# A helical minibinder on the surface of a Chloroflexota response regulator

The surface covered by this binder was one helix of a Chloroflexota response regulator, together with the loops beside it. The helix offered a strip of mostly hydrophobic side chains, with polar and charged groups around it. The binder was an 83-residue miniprotein that laid two helices across this surface.

Target sequence: MSKARILYIEDNLDNMILVKRILEASGYEVINAETGSEGVSKAEQLKPDLVITDINLPDIDGYEVTQRLKKSSQTASIPVVAMTANVMQQDREKVSQAGCDGYIAKPIDVDSLPDQVEHFIRGNKNVR

Starting binder sequence: PSAEELRAAIAFAQDILKFLQEKLARQIRNLKEVINHPERAGLNAEQARAKAAKLTRWINETIGQIEGAIRYIRRLTRELLAQ

Predicted starting complex, target first:
Amino acid sequence: MSKARILYIEDNLDNMILVKRILEASGYEVINAETGSEGVSKAEQLKPDLVITDINLPDIDGYEVTQRLKKSSQTASIPVVAMTANVMQQDREKVSQAGCDGYIAKPIDVDSLPDQVEHFIRGNKNVR
Amino acid sequence: PSAEELRAAIAFAQDILKFLQEKLARQIRNLKEVINHPERAGLNAEQARAKAAKLTRWINETIGQIEGAIRYIRRLTRELLAQ
Repeated sequence: MSKARILYIEDNLDNMILVKRILEASGYEVINAETGSEGVSKAEQLKPDLVITDINLPDIDGYEVTQRLKKSSQTASIPVVAMTANVMQQDREKVSQAGCDGYIAKPIDVDSLPDQVEHFIRGNKNVR
Repeated sequence: PSAEELRAAIAFAQDILKFLQEKLARQIRNLKEVINHPERAGLNAEQARAKAAKLTRWINETIGQIEGAIRYIRRLTRELLAQ
């Protein structure tokens, strides 16, 4: 695969379609999961270049998704970004404590989303 | 970017805007149904209020997405006209 692969974990079909359209138009491959558990399984199976997870998911929340991915050696290096409407200090602390590599604020912006995604993918390629 | 690339970006953003407008219309219809006919979905008053609150949040998100798409189209159009 020559395209960067993004796993997007979102239970709302219309939001999934929106994000998929925007990112595919920018040259990304988008893989979706409708639950947190499905997202964890797909990240392990497919090893995407970036995971974007909504926080409010039907089974486990996006913080739990992040914690599971960061705990496993197979997926710990994959950047995980939370998509959230809550940008208050205490929500940012939850993002950091879960191990998220960053966040994308809702509402999703067609203009800025591709650049935000590129930033997190490029940041992951920095050497530690 | 070229004029051709700008026109393509504008056309894409217009398609996104159309999708968002259709999404908003569906969300508004769903909210009206929950408010006016909660019994059709088997909802008691408490459940109906919770679902209406969720739909209202989704509508607000969609309005924000629409506003962003319009700002993007306006920016691209200004850039095209400056050429």

All structures and outcomes described here were computed, with no affinity measurements behind them.

In the starting model, binder helix 1 set Phe12, Ile16, Phe19 and Leu20 against the target helix, around Ile17, Leu18, Arg21 and Ala25. Further along, binder Lys23 and Arg26 met target Asp14. On binder helix 2, Gln65 lay against target Leu18, while Tyr72 and Arg75 reached the target loop carrying Val110 and Asp111. Each candidate was made from the best design so far, the incumbent, and compared with it.

## The hydrophobic strip and its surroundings

Our calculations indicated that F19I strongly disfavored complex formation. Binder Phe19 had rested on target Asp14, Ile17 and Leu18, whereas isoleucine kept no stable contact with the target. Isoleucine is also hydrophobic, but it is shorter and branches close to the backbone, so it probably could not span the surface that the ring covered. A new contact between binder Phe12 and target Arg21 did not make up the difference, and the starting design stayed.

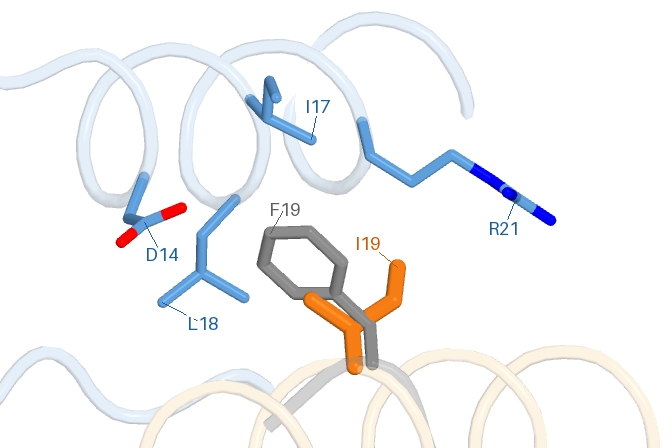
F19I is shown with target Asp14, Ile17, Leu18 and Arg21, with the old side chain in gray, the new one in orange and target residues in blue. In every panel, a dashed line is a polar contact in that particular model; some don't hold up in repeat predictions, and the text doesn't count them.

The binder carrying E61R, on helix 2, was predicted to bind far less well than the incumbent. Glu61 had only grazed target Asn15, Lys106 and Pro107, yet with arginine there the binder could no longer be placed reliably. A long, positive side chain beside target Lys106 was a plausible cause, although no dependable structure was available to show it. The substitution was dropped.

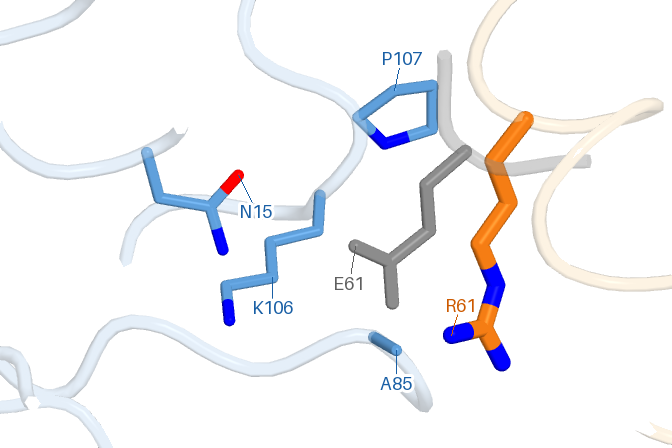
E61R is shown with target Asn15, Ala85, Lys106 and Pro107.

A13G in binder helix 1 was expected to raise affinity for the target. Neither alanine nor glycine made a lasting contact there, but the neighbors changed: binder Phe12 gained target Arg21, and binder Ile16 lost target Val110. Glycine usually costs a helix some stability, so the gain was not an obvious one. Removing the methyl group may have let helix 1 settle a little differently. This candidate became the incumbent.

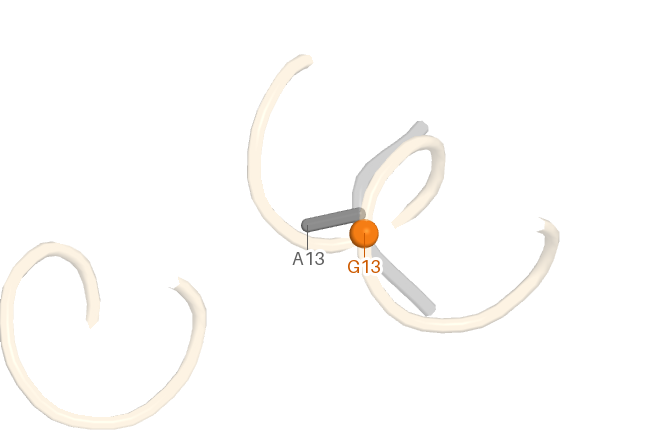
A13G is shown, with no target residue near enough to draw.

I16T, by our calculations, probably made a worse binder. Binder Ile16 had packed against target Leu18 and Arg21, and threonine scarcely reached either. It keeps the branched shape of isoleucine but is smaller and carries a hydroxyl, which likely left this part of the strip poorly covered. Binder Glu61 gained a hydrogen bond to target Asn15 without rescuing the candidate, and Ile16 was kept.

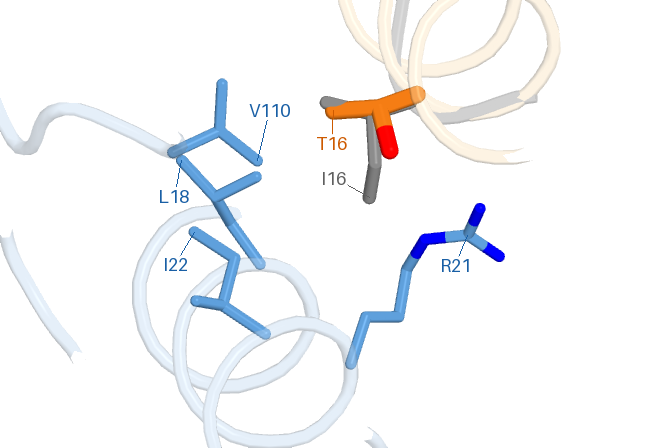
I16T is shown with target Leu18, Arg21, Ile22 and Val110.

The calculations indicated that F12L disfavored complex formation. The ring of binder Phe12 had covered both Arg21 and Ala25 of the target, while leucine held only Ala25. Binder Ile16 also let go of target Arg21 and returned to target Val110. Arginine offers a long aliphatic stem and a flat guanidinium group to pack against, and losing both of these contacts with it was the likeliest cost. Phe12 stayed.

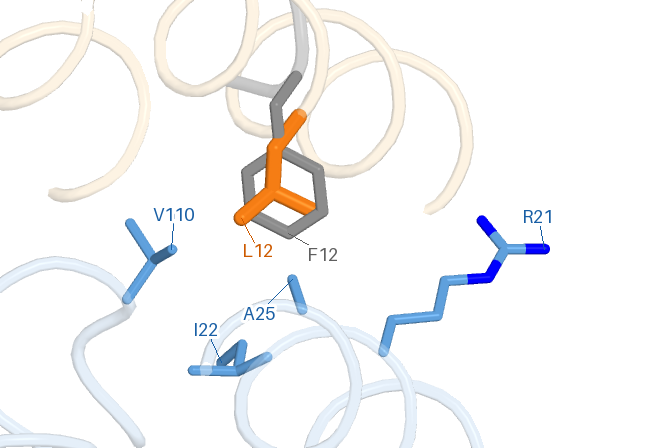
F12L is shown with target Arg21, Ile22, Ala25 and Val110.

## Around target Asp14, Asn15 and Lys106

With A53K on helix 2, the binder was predicted to roughly match the incumbent in binding. Neither side chain engaged the target in any consistent way, and lysine is generally comfortable in a helix, which fitted the lack of effect. The incumbent remained the design with A13G alone.

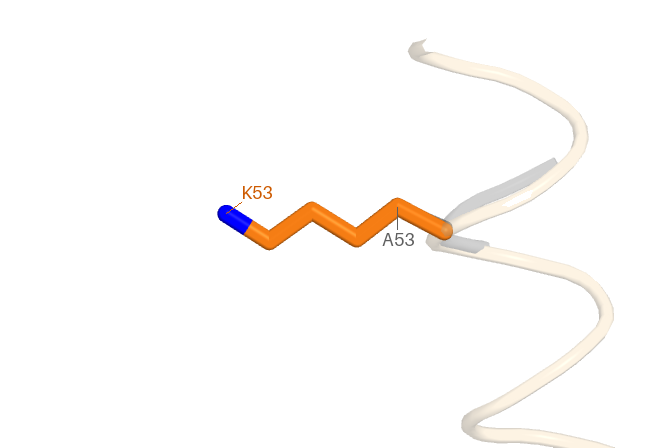
A53K is shown, with no target residue within drawing range.

Q27N/A53K was expected to raise affinity. Neither position held a steady contact before or after. Elsewhere, binder Glu61 gained a hydrogen bond to target Asn15, and binder Arg57 came close to target Lys106, a pairing of like charges that would not ordinarily help. Since A53K alone had been neutral, the difference pointed to Q27N, either by itself or in concert with Lys53. The contacts did not reveal how the shorter amide acted. Both substitutions were carried forward with A13G.

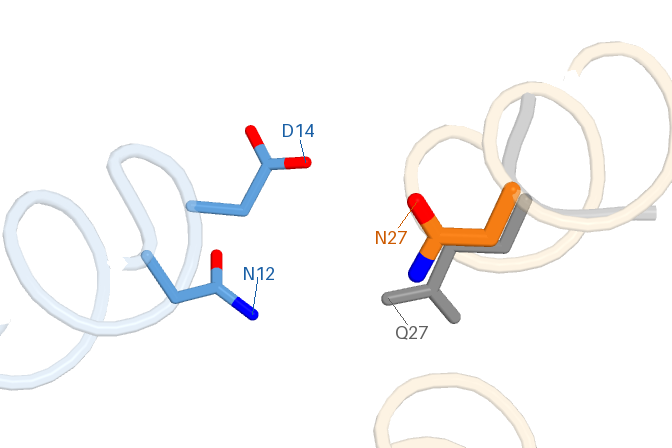
Q27N is shown with target Asn12 and Asp14.

F19K/E61D was computed to be, in all likelihood, a far worse binder. In the incumbent, binder Phe19 covered target Asp14, Ile17, Leu18 and Arg21, while binder Glu61 hydrogen-bonded to target Asn15 and formed a salt bridge with target Lys106. The candidate gave no trustworthy arrangement of the complex. Lysine would bring a charge onto a largely hydrophobic patch, and aspartate might fall short of the partners that glutamate reached, but the two effects could not be separated. Neither was kept.

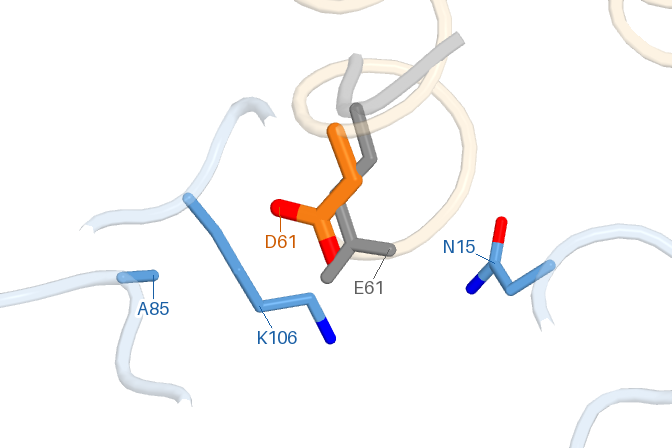
E61D is shown with target Asn15, Ala85 and Lys106.

Our calculations indicated that R57A/Q65R weighed heavily against complex formation. Binder Arg57 had sat near the like charge of target Lys106, and binder Gln65 had hydrogen-bonded to target Asn15 while lying against Leu18 and Ile108. After the change, the binder's position was too uncertain to read contacts from. On chemical grounds I suspected Q65R, which put a bulky cation where a neutral amide had fitted, but neither substitution was tested alone. The incumbent stood.

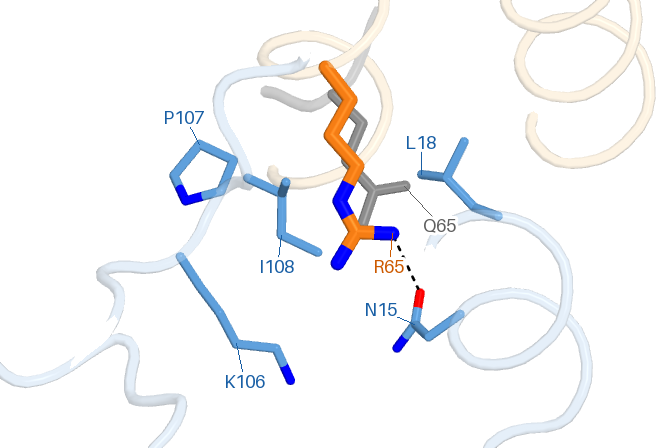
Q65R is shown with target Asn15, Leu18, Lys106, Pro107 and Ile108.

The binder carrying K23A, on helix 1, was predicted to outperform the incumbent in binding. Lys23 had leaned on target Asp14 and hydrogen-bonded to target Asn15, and alanine kept only the first of these contacts. Around it, binder Asn27 gained a hydrogen bond to target Asp14, and binder Trp58 settled against target Asp11, which lost its salt bridge to binder Lys54. Binder Arg57 left target Lys106 for target Asn56.

Giving up a hydrogen bond and a salt bridge might have looked costly, but the smaller side chain seemed to let this whole end of the interface fit better. K23A joined the incumbent.

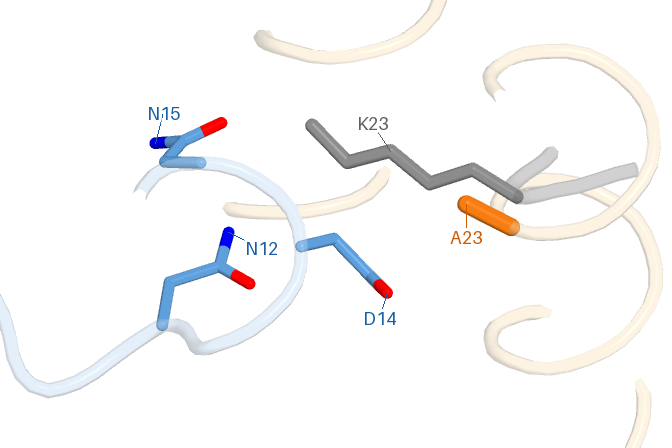
K23A is shown with target Asn12, Asp14 and Asn15.

E61R, tried again in this new background, was expected to lower affinity sharply. Binder Glu61 had held a hydrogen bond to target Asn15 and a salt bridge to target Lys106. Arginine lay against target Asn15, Lys106 and Pro107, but it made neither polar interaction and set its positive charge beside the lysine. The contacts just gained by binder Asn27, Arg57 and Trp58 disappeared too. Repulsion and bulk together probably disturbed the region, and Glu61 stayed.

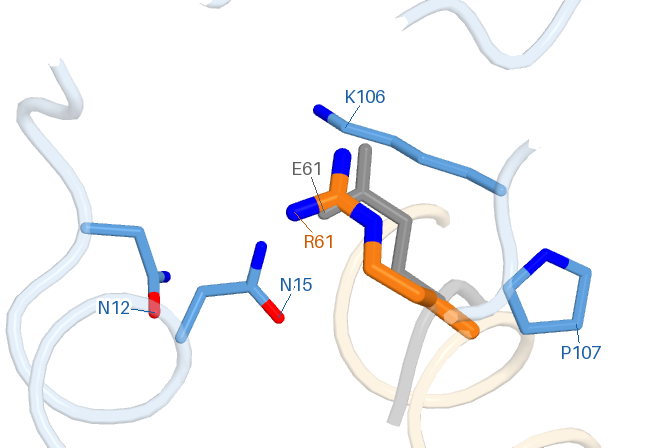
E61R is shown with target Asn12, Asn15, Lys106 and Pro107.

## Across the two binder helices

Q14L was probably a neutral change for predicted binding. This helix 1 position had no persistent contact with the target as either glutamine or leucine, so the added hydrophobic surface apparently had nothing on the target to bury itself against. It was not carried forward.

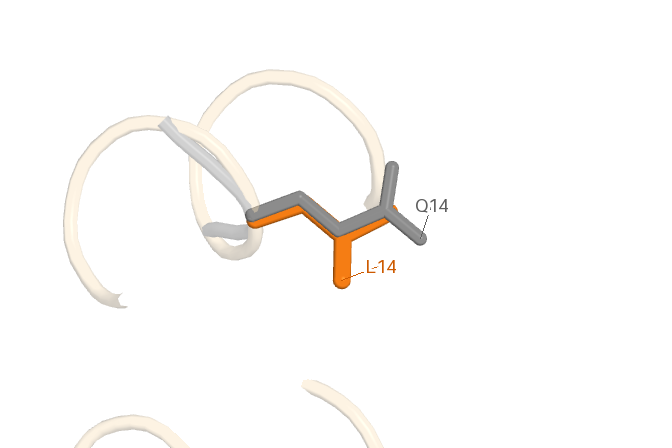
Q14L is shown, with no target residue close enough to appear.

The calculations indicated that E61Q was roughly neutral toward complex formation. Glutamine preserved the hydrogen bond to target Asn15 and the packing against target Lys106, giving up only the salt bridge. Read alongside the arginine candidates, this suggested that binder position 61 depended more on length and hydrogen bonding than on a negative charge, while a large positive residue was poorly tolerated. The incumbent kept its glutamate.

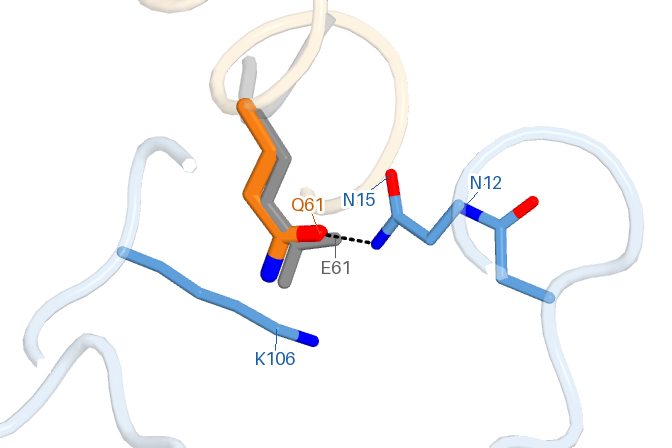
E61Q is shown with target Asn12, Asn15 and Lys106.

With I16E/F19Y, the binder was predicted to fall far short of the incumbent in binding. Binder Ile16 and Phe19 had shared target Leu18 and Arg21, with the ring also covering Asp14 and Ile17. No reliable binding mode emerged for the candidate. Glutamate would be costly to bury against leucine, even with an arginine nearby, and the tyrosine hydroxyl would need both room and a partner. Either or both could have been responsible, and both were dropped.

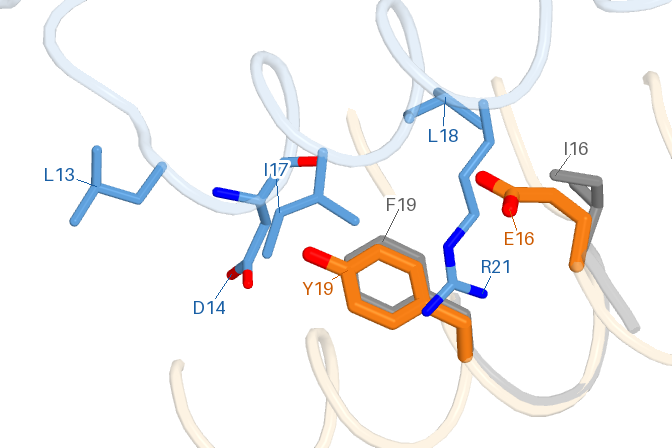
I16E/F19Y is laid onto the earlier design's pose, with target Leu13, Asp14, Ile17, Leu18 and Arg21.

R75D in binder helix 2 was expected to leave affinity about intact. Arg75 had formed a salt bridge with target Asp111, whereas aspartate made no sustained contact. Meanwhile, binder Phe12 picked up target Val110. Salt bridges at the edge of an interface often contribute little because water competes for both charges. That may have applied here, or the new packing may have offset the loss. Arg75 was retained.

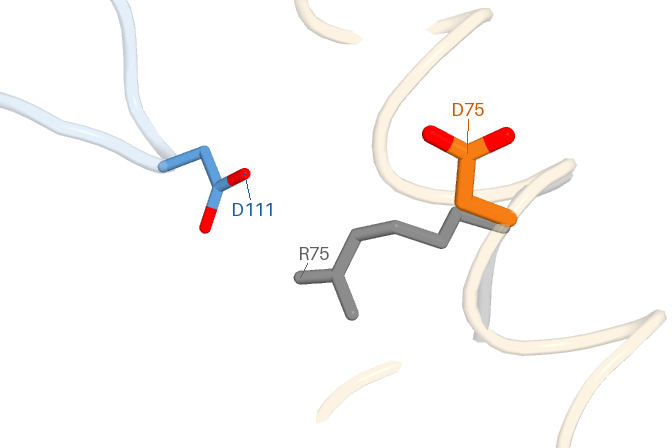
R75D is shown with target Asp111.

A23K/Q65N, as modelled, probably made a much worse binder. The restored Lys23 recovered its hydrogen bond to target Asn15, but binder Asn27 lost target Asp14 and binder Trp58 lost target Asp11. At binder position 65, asparagine still touched target Leu18 and hydrogen-bonded to the backbone of target Ile108. It lacked glutamine's hydrogen bond to Asn15 and its packing against Pro107 and Ile108.

Undoing K23A presumably explained part of the decline, and the shorter reach of Asn65 may have added to it. The incumbent was unchanged.

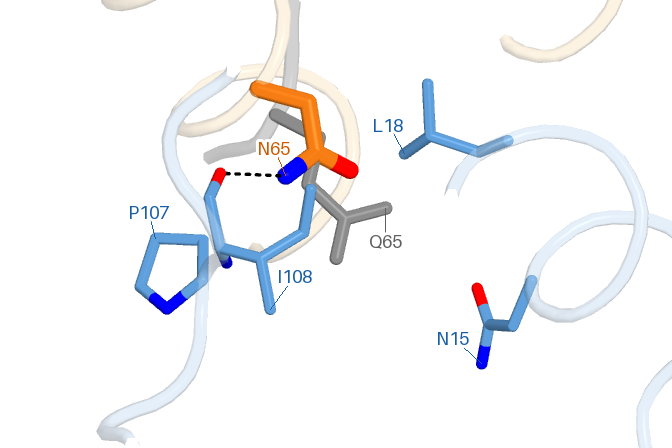
Q65N is shown with target Asn15, Leu18, Pro107 and Ile108.

Our calculations indicated that A45P/E67Q made little difference to complex formation. Both positions lay in binder helix 2, and neither engaged the target before or after. Proline often disrupts a helix, but it is more easily accommodated near the beginning of one, which may have been the case here. The pair was not adopted.

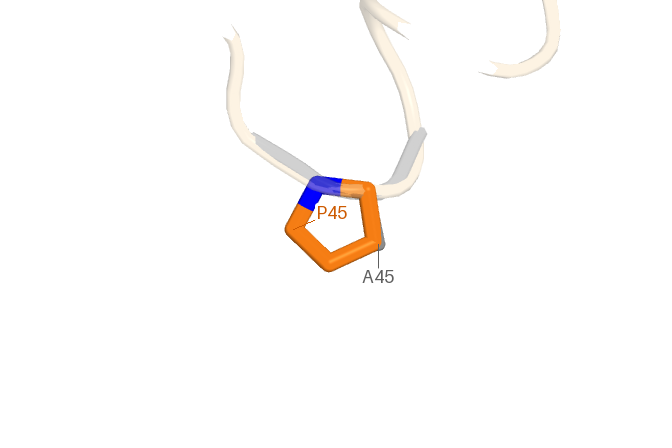
A45P is shown, with no target residue near enough to include.

The binder carrying F19W/K54S was predicted to underperform the incumbent in binding. Tryptophan touched the same target residues as phenylalanine had: Asp14, Ile17, Leu18 and Arg21. Binder Lys54 had only brushed target Asp11, and serine held no regular contact. These small differences did not readily explain the result. The larger ring may have fitted less well, or the lysine's charge may have been useful near the aspartate. Neither substitution was kept.

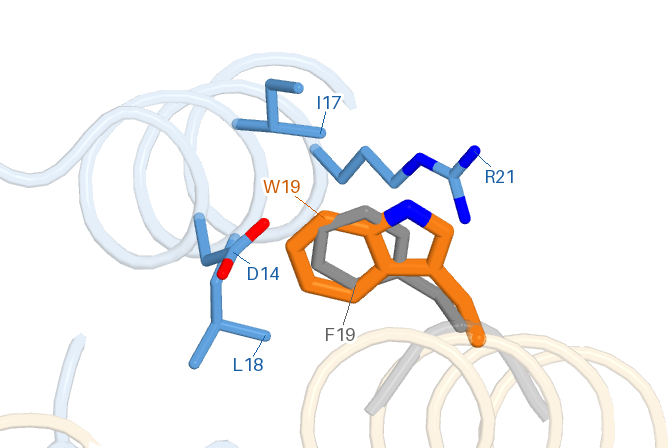
F19W is shown with target Asp14, Ile17, Leu18 and Arg21.

## The interface as a whole

The best design carried A13G/K23A/Q27N/A53K. It was predicted to bind far better than the starting design, and its interface was modelled with confidence.

Final binder sequence: PSAEELRAAIAFGQDILKFLQEALARNIRNLKEVINHPERAGLNAEQARAKAKKLTRWINETIGQIEGAIRYIRRLTRELLAQ

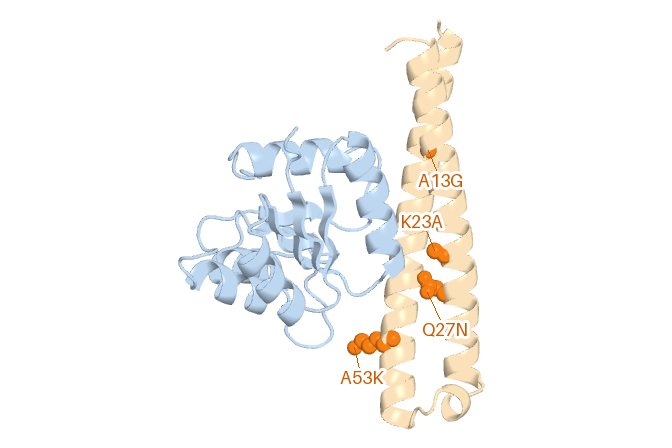
The whole final complex is shown with the target in pale blue, the binder in pale orange and the side chains changed by A13G/K23A/Q27N/A53K as orange spheres.

On the target's hydrophobic strip, the predictions favored keeping binder Phe12, Ile16 and Phe19 over target Ile17, Leu18, Arg21 and Ala25. Smaller replacements fared worse at all three positions, most severely at 19. Candidates with a charge, a tyrosine or a tryptophan in this group also lost ground, although each carried two substitutions. Binder Leu20, Arg26, Trp58 and Tyr72 made contacts as well, but were never varied.

Around target Asp14, Asn15 and Lys106, the predictions favored a small residue at binder position 23, asparagine at 27, and polar side chains long enough to reach Asn15 from 61 and 65. Glutamate or glutamine served at 61, where arginine was the residue to avoid. Glutamine was the safest choice at 65, though its replacements were seen only in pairs.

The salt bridges from binder positions 61 and 75 each appeared dispensable, and changes at positions without target contact were mostly neutral, with Gly13 and Asn27 as useful exceptions. Overall, the predictions favored a binder that covered the strip with two phenylalanines and an isoleucine, met the neighboring polar groups with hydrogen bonds of suitable reach, and kept long, positive side chains from crowding target Asn15 and Lys106.